# Fitting a nanobody to the loops and helix of a HIRAN domain

On the surface of a HIRAN domain-containing protein from Eubacteriales, a loop runs into a helix rich in charged residues, and neighbouring loops expose aromatic side chains. This was the patch covered by the nanobody described here. All structures and effects on binding came from computation, with none measured in an experiment.

Target sequence: MIKAWALVKMPQVITKAAGVTYGKRQKALEHLARYAPEQISIRLERERNNEFDRNAVAVIATVQGKGSYCMGYLPRALAAFVAPLMDAGKAVQGLFRRVKGLYEPFMNYGLEIEVKL

Starting nanobody: DVQLVESGGGLVQAGGSLRLSCAASGFTFSDYRMYWGRQAPGKGREWVSGINWDGTRTAYASSVKGRFTISRDNAKNTLYLQMNNLKPEDTALYYCAKIEYGDHPQYDDDPRIYWGQGTQVTVSS

This is the structural model for those sequences.
């Protein structure tokens, strides 16, 4: 018998935003990396009308006292899991981890976040 | 049309210096990180140096660090590589490069690299 309290807590998922090379996002990521991590917040925004993915979840970065910018999207597989939960009204939190690639000059920048369900 | 045109190569004695230029057109130069790569005879192409859009971050392959200096002039749409204390192993075809941004707003693609035609650098011993 599986105990009710033993239901697995949803794991914290570490992921990289997808679509980070589109438009001016590479420049935005380098700019974002100039701020201290505590100045940066992540908002996950559901896009039910997205023409490419009905489960689309945008990753919006905000710098305290400045502005917000769409850095990309949750990867398709993760978005397919997360979007129904968001549609059902569950709180899904995004947390900034780091901008990757800052010290690897021959690679594009990436945005690593944590998704708490 | 994206164009990257390298110049300034030539024959130089070991210990000498050369300055390479890369004239860029067909895109907004100041929006892109820019790179130098090279291909020695019988070897694959390797990255040499990179620079961000405003020049505040630079990086070098270990084999050239301390001898080569990358710079850019965004007003002239030109990328530079100052090569000092040249060695015979620096002999290569040198390429200017940019990494294309992705075409899709939601999915990652493999990076596509646009390379220039190259300029030959030959270092005699």
């Amino acid at each position: 018998m599986i105990k009710a309290w033993a239901l697995v807590k949803m794991p914290q998922v570490i992921t990289k935003a997808a679509g980070v090379t589109y438009g001016k996002r590479q420049k935005a990521l380098e700019h974002l990396a100039r701020y201290a991590p505590e100045q940066i917040s992540i908002r996950l925004e559901r896009e039910r009308n997205n023409e490419f993915d009905r489960n689309a979840v945008a990753v919006i970065a905000t710098v305290q006292g400045k502005g917000s910018y769409c850095m990309g999207y949750l990867p398709r597989a993760l978005a397919a899991f997360v979007a129904p939960l968001m549609d059902a009204g569950k709180a899904v939190q995004g947390l900034f981890r780091r901008v990757k690639g800052l010290y690897e000059p021959f690679m594009n920048y990436g945005l690593e976040i944590e998704v708490k369900l | 049309d994206v164009q990257l045109v390298e110049s300034g190569g030539g024959l130089v004695q070991a210990g000498g210096s050369l300055r390479l230029s890369c004239a860029a057109s067909g895109f907004t130069f100041s929006d892109y990180r820019m790179y130098w790569g090279r291909q020695a005879p019988g070897k694959g192409r390797e990255w040499v140096s990179g620079i961000n859009w405003d020049g505040t971050r630079t990086a070098y392959a270990s084999s050239v660090k301390g001898r080569f200096t990358i710079s850019r002039d965004n007003a002239k749409n030109t990328l530079y590589l100052q090569m000092n204390n040249l060695k015979p192993e620096d002999t290569a075809l040198y390429y200017c490069a940019k990494i294309e941004y992705g075409d899709h707003p939601q999915y990652d693609d493999d990076p596509r690299i646009y390379w220039g035609q190259g300029t030959q650098v030959t270092v005699s011993s």

A script chose the mutations, applying each set to the best design so far. Numbering runs sequentially along each chain rather than following an antibody scheme.

## CDR3 and the target's loops

The first mutant, Q106L/Y107W, changed two CDR3 residues. Q106 had hydrogen-bonded to target N50 and rested against F52 and Y73, while binder Y107 had bonded to the target's F52 backbone and touched R76. The modelled interface held about level, so the starting design stayed. Leucine lay against target N50, F52, D53 and Y73, and tryptophan kept the R76 contact, suggesting that packing could compensate for the lost hydrogen bonds.

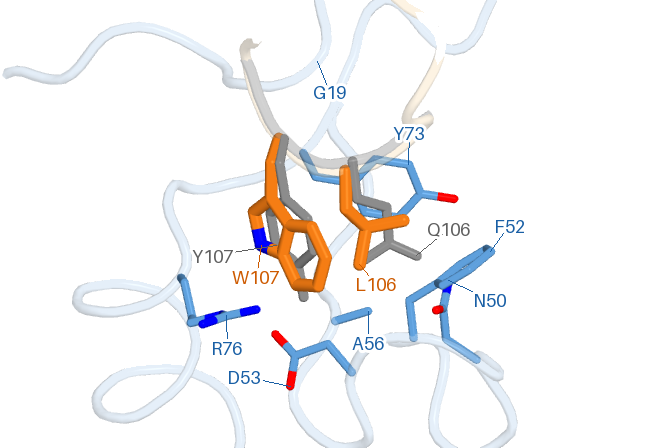
Q106L/Y107W, with old side chains in gray, new ones in orange and target residues, including N50, F52, Y73 and R76, in blue. Dashes in these pictures mark polar contacts in a single prediction; the text counts only contacts that most of the models share.

D31W/D108I replaced two aspartates. D31 had formed a salt bridge with target K27, and binder D108 had touched target A18 and hydrogen-bonded to the backbone of G19 and V20. The pair was predicted to diminish binding sharply, and no reliable pose emerged. Isoleucine's side chain cannot accept hydrogen bonds, though either mutation could have been responsible.

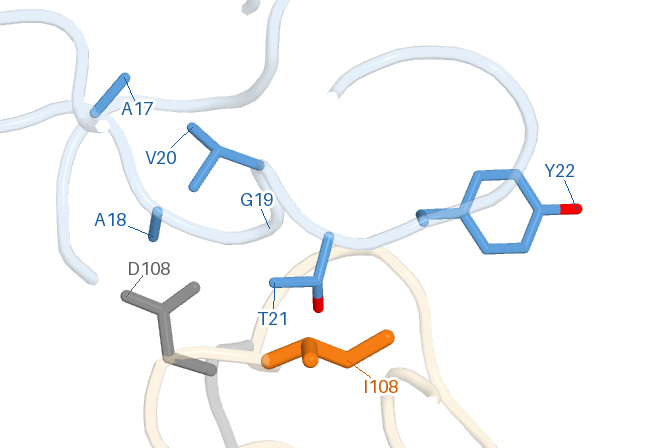
D108I beside the target loop from A17 to Y22.

P105E altered the binder proline that sat against target Y22 and F52 and bonded through its backbone to R25. The modelled interface deteriorated severely, leaving the nanobody's placement uncertain. A flexible, charged glutamate was probably a poor substitute for a compact ring beside aromatic side chains.

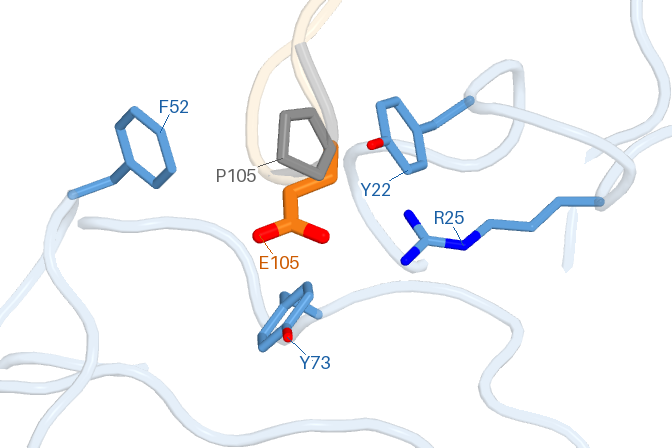
P105E among target Y22, R25, F52 and Y73.

In R57F/Y107W/D108I, two earlier CDR3 mutations joined a change to CDR2's R57, which had paired with target E30 and touched L102. Predicted binding fell steeply, with no dependable pose. Losing the salt bridge or the backbone bonds made by binder D108 could have explained it.

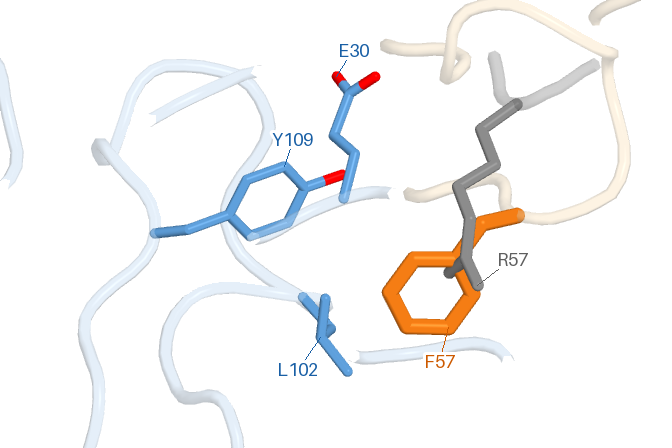
R57F near target E30, L102 and Y109.

A59Y/G102V/Q106T changed the binder's Q106 along with two small residues: A59 had touched the target's P105, and G102 had shared a backbone-to-backbone hydrogen bond with target T21. The modelled interface deteriorated greatly, and no convincing arrangement was found. Valine may have crowded the close approach of the backbones, but its effect was not isolated.

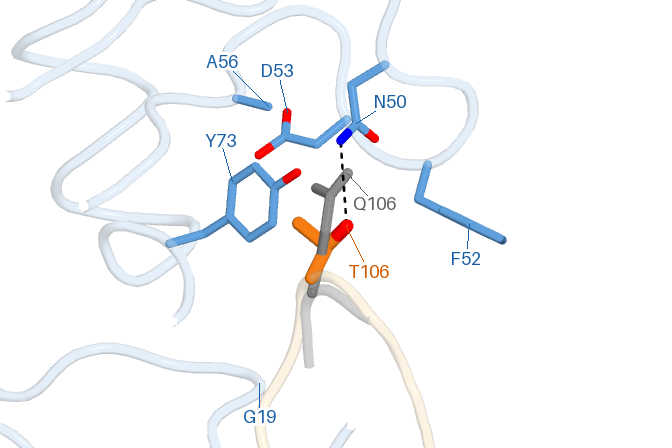
Q106T facing target N50, F52, D53 and Y73.

## The helix face and its neighbouring loops

D54Y/D103T exchanged CDR2's D54, a salt-bridge partner of target R34, and CDR3's D103, which only grazed target Y22. The modelled interface improved, and this became the best design so far. Y54 lay against target K27 and H31 and hydrogen-bonded to H31, while binder T103 stayed peripheral and R33 lost its packing against target Y109. Tyrosine's fit along the helix may have helped, although the two mutations were not tested separately.

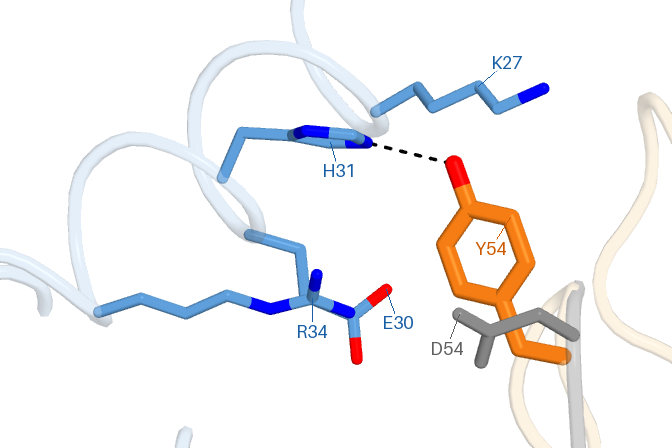
D54Y alongside target K27, E30, H31 and R34.

G102L/D108E enlarged two residues that bonded to the target backbone, at T21 and G19 respectively. It was predicted to diminish binding greatly and gave no trustworthy pose. Since glutamate preserved the charge, its extra length or leucine's bulk was the likelier problem.

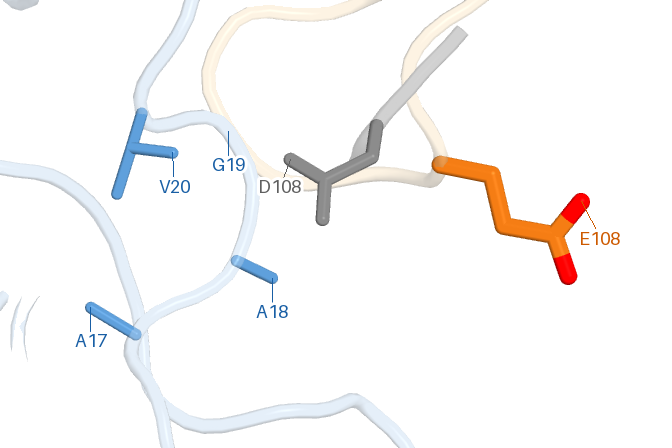
D108E next to target A17, A18, G19 and V20.

R33Q shortened a CDR1 residue that had hydrogen-bonded to target Q26, N108 and the M107 backbone. The modelled interface deteriorated. Glutamine kept the M107 bond and found target Y109, but lost Q26 and N108, suggesting that arginine's reach and multiple donors helped it span helix and loop.

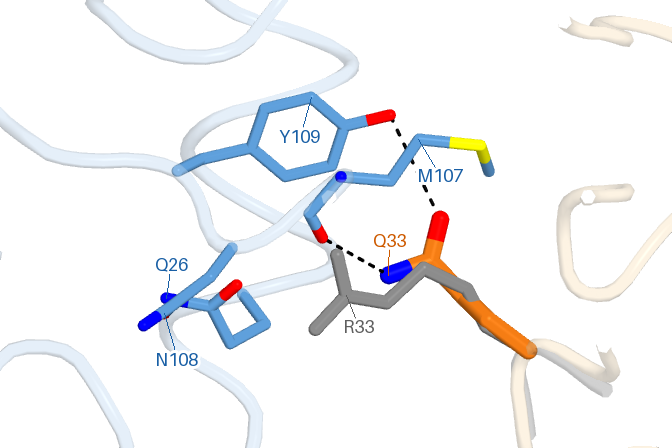
R33Q with target Q26, M107, N108 and Y109.

Next came Y54D/G102V/Q106F, at positions touching the target's helix, T21 backbone and F52 patch, respectively. Predicted binding dropped heavily, and the nanobody could not be placed with confidence. Every replacement of binder G102 had now ended this way, though always alongside other mutations.

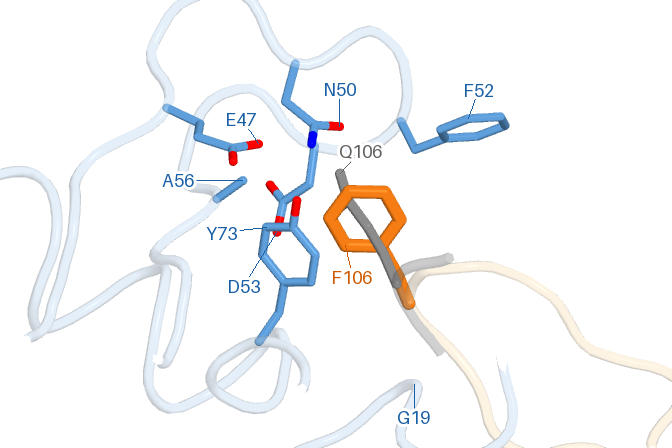
Q106F near target N50, F52, D53 and Y73.

D31K/G50A/R57T changed D31, then paired with target K24 and K27; G50, which brushed target F106; and R57, paired with target E30. The combination was predicted to diminish binding. Alanine packed against target P105 and F106, but lysine found no stable partner and threonine hardly reached the target. The lost salt bridges plausibly outweighed the added packing.

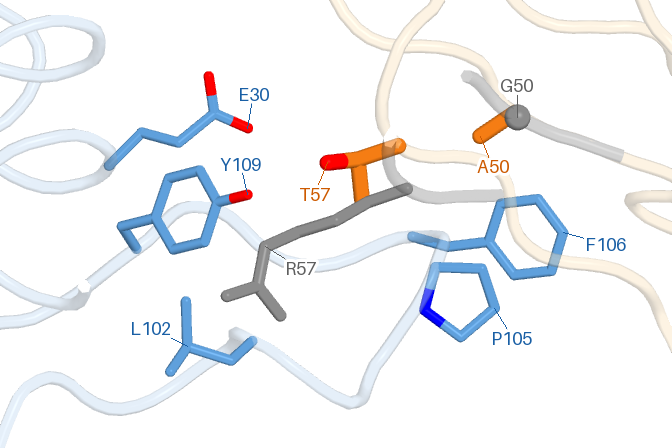
R57T and G50A with target E30, P105, F106 and Y109.

Y107M replaced a tyrosine that by now only skimmed target A18, G19 and R76. The modelled interface deteriorated sharply, with no reliable pose. Those faint contacts did not explain so large an effect.

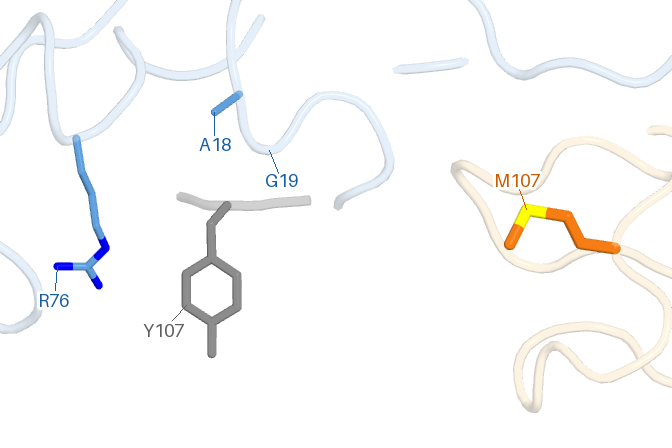
Y107M laid onto the earlier design's pose, near target A18, G19 and R76.

Y54D/Y107S changed that same tyrosine and the one lying against target K27 and H31. Predicted binding was essentially unchanged, and the mutant was not kept. Both new residues made only glancing contact, but binder T56 gained a hydrogen bond to target R34, and binder D108 gained one to the target's T21 backbone. These may have offset the lost helix packing.

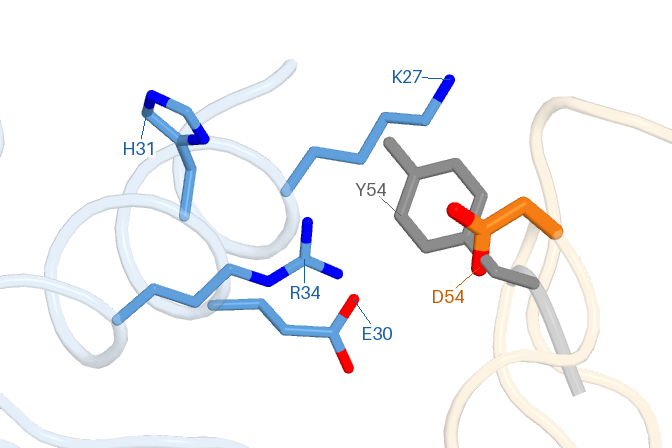
Y54D beside target K27, E30, H31 and R34.

W53F/Q106L/Y107S combined two familiar CDR3 mutations with a smaller ring at W53, which had covered target Q26, K27, E30 and Y109. The trio was predicted to boost binding and was carried forward. Phenylalanine kept the helix contacts, and leucine settled against target N50, F52 and Y73. Binder D108 again gained a bond to the target's T21 backbone, as in the other Y107S mutant. Serine may have let CDR3 sit differently against that loop, though no single mutation could be credited.

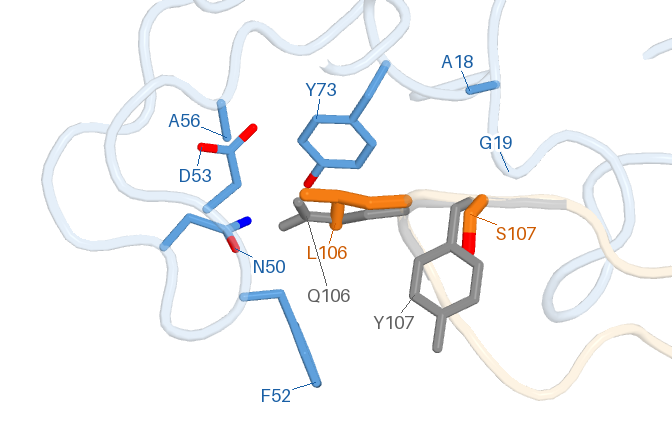
Q106L and Y107S with target A18, G19, N50, F52 and Y73.

S30D/Y54D/D110P involved S30, which lightly touched target K27; Y54, which lay against target K27 and H31; and D110, which had no lasting contact. The modelled interface came out about even, so nothing was adopted. D30 formed a salt bridge with target K27, and D54 formed one with target R34 but sat near the negatively charged E30. Repulsion and lost packing may have cancelled the new attractions.

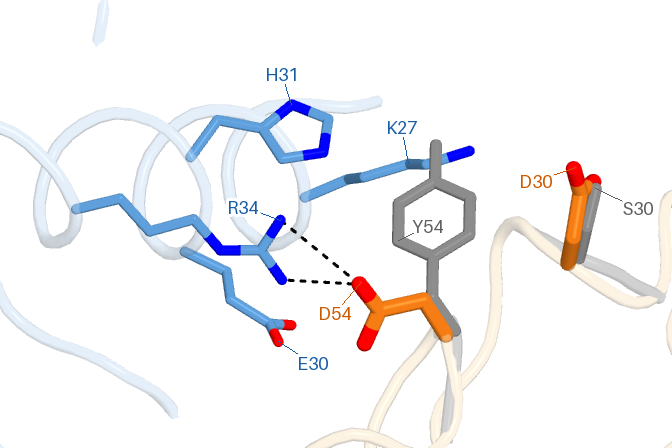
Y54D and S30D along target K27, E30, H31 and R34.

## Aromatic patches and the glycine-containing loop

S30D/Y101T/P105V repeated the CDR1 mutation while changing Y101, which rested on target G23, and the proline against target Y22 and F52. It was predicted to diminish binding substantially. The new salt bridge formed again, but threonine made little contact, and both valine and binder H104 lost touch with target F52. Together with P105E, this suggested that proline helped shape CDR3 around that ring.

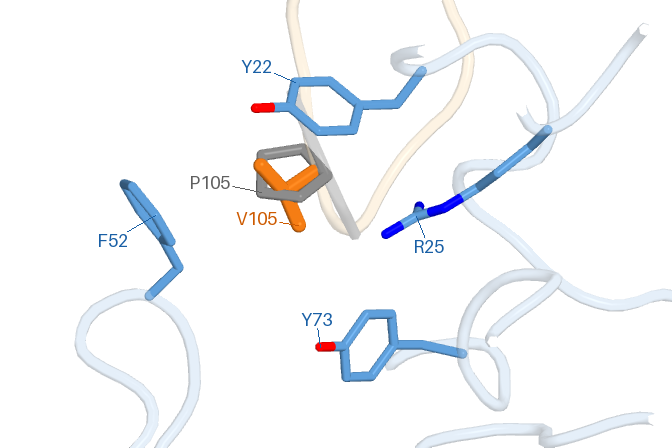
P105V among target Y22, R25, F52 and Y73.

Y35V trimmed a binder tyrosine that had leaned on target F106. The modelled interface improved, making this the best design so far. Valine itself scarcely reached the target's P105, but contacts appeared elsewhere: binder R33 with target Q26, binder Y54 with target H31, and binder R57 with target Y103. Removing bulk may have allowed the surrounding surfaces to fit better.

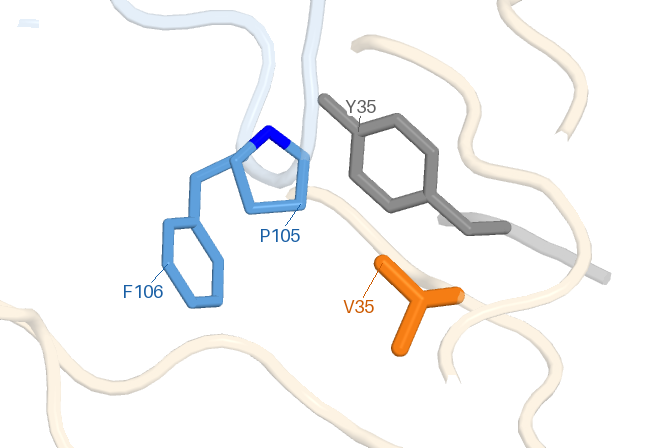
Y35V beside target P105 and F106.

D109S removed a charge from a residue that only brushed target T21. Predicted binding hardly moved, and the mutation was left behind. Serine made no persistent contact, consistent with a position that contributed little.

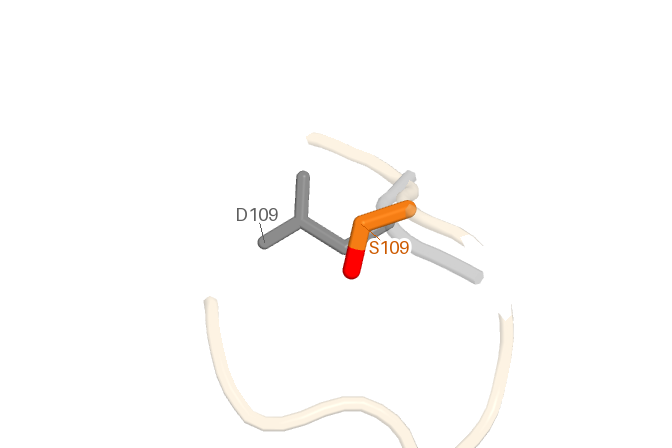
D109S, with no target residue close enough to be drawn.

In S30A/D108I, the original serine had bonded through its backbone to target K27, and the aspartate to the target backbone at G19, V20 and T21. The modelled interface deteriorated severely and the pose shifted. Alanine only grazed K27, isoleucine held no steady contact, and binder H104 left target F52. Losing the aspartate's hold on the loop was the likeliest cause, although D108 was never mutated alone.

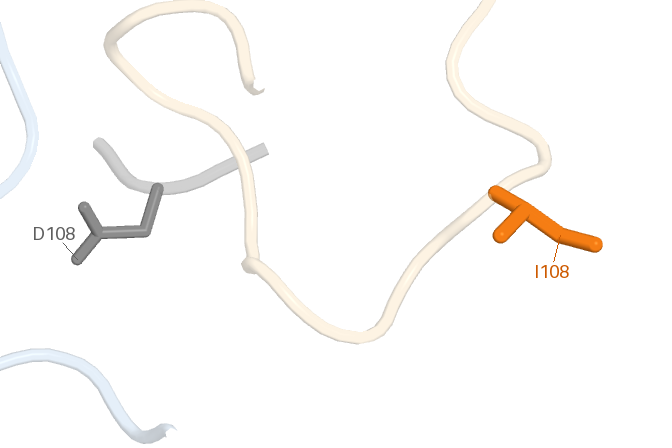
D108I, with the old binder laid onto the new pose and no target residue close enough to be drawn.

## The interface as a whole

The best design overall carried Y35V/W53F/D54Y/D103T/Q106L/Y107S, and its modelled interface was far better than the starting one.

Final nanobody: DVQLVESGGGLVQAGGSLRLSCAASGFTFSDYRMVWGRQAPGKGREWVSGINFYGTRTAYASSVKGRFTISRDNAKNTLYLQMNNLKPEDTALYYCAKIEYGTHPLSDDDPRIYWGQGTQVTVSS

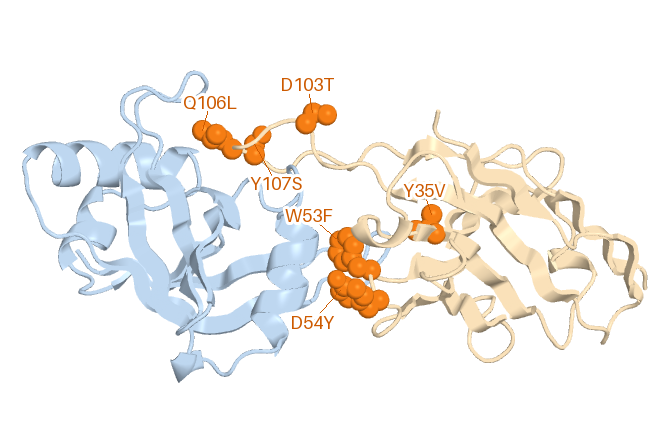
The final complex, with the target in pale blue, the binder in pale orange and side chains that differ from the start as orange spheres.

The predictions favored a CDR3 that gripped the target's G19 to T21 backbone through glycine at binder position 102 and aspartate at 108. Beside target F52, they favored proline at binder position 105 and accepted leucine or glutamine at 106. Along the helix, the preferred binder had aromatic rings at 53 and 54, although aspartate at 54 was tolerated in some combinations. It also kept D31 opposite the target's lysines, long arginines at 33 and 57, and a small valine at 35.

The clearest changes to avoid were P105E, R33Q and Y107M, each predicted to diminish binding on its own. Evidence from combined mutations also argued against enlarging the binder's G102 or replacing its D108, since every mutant that did either fared far worse.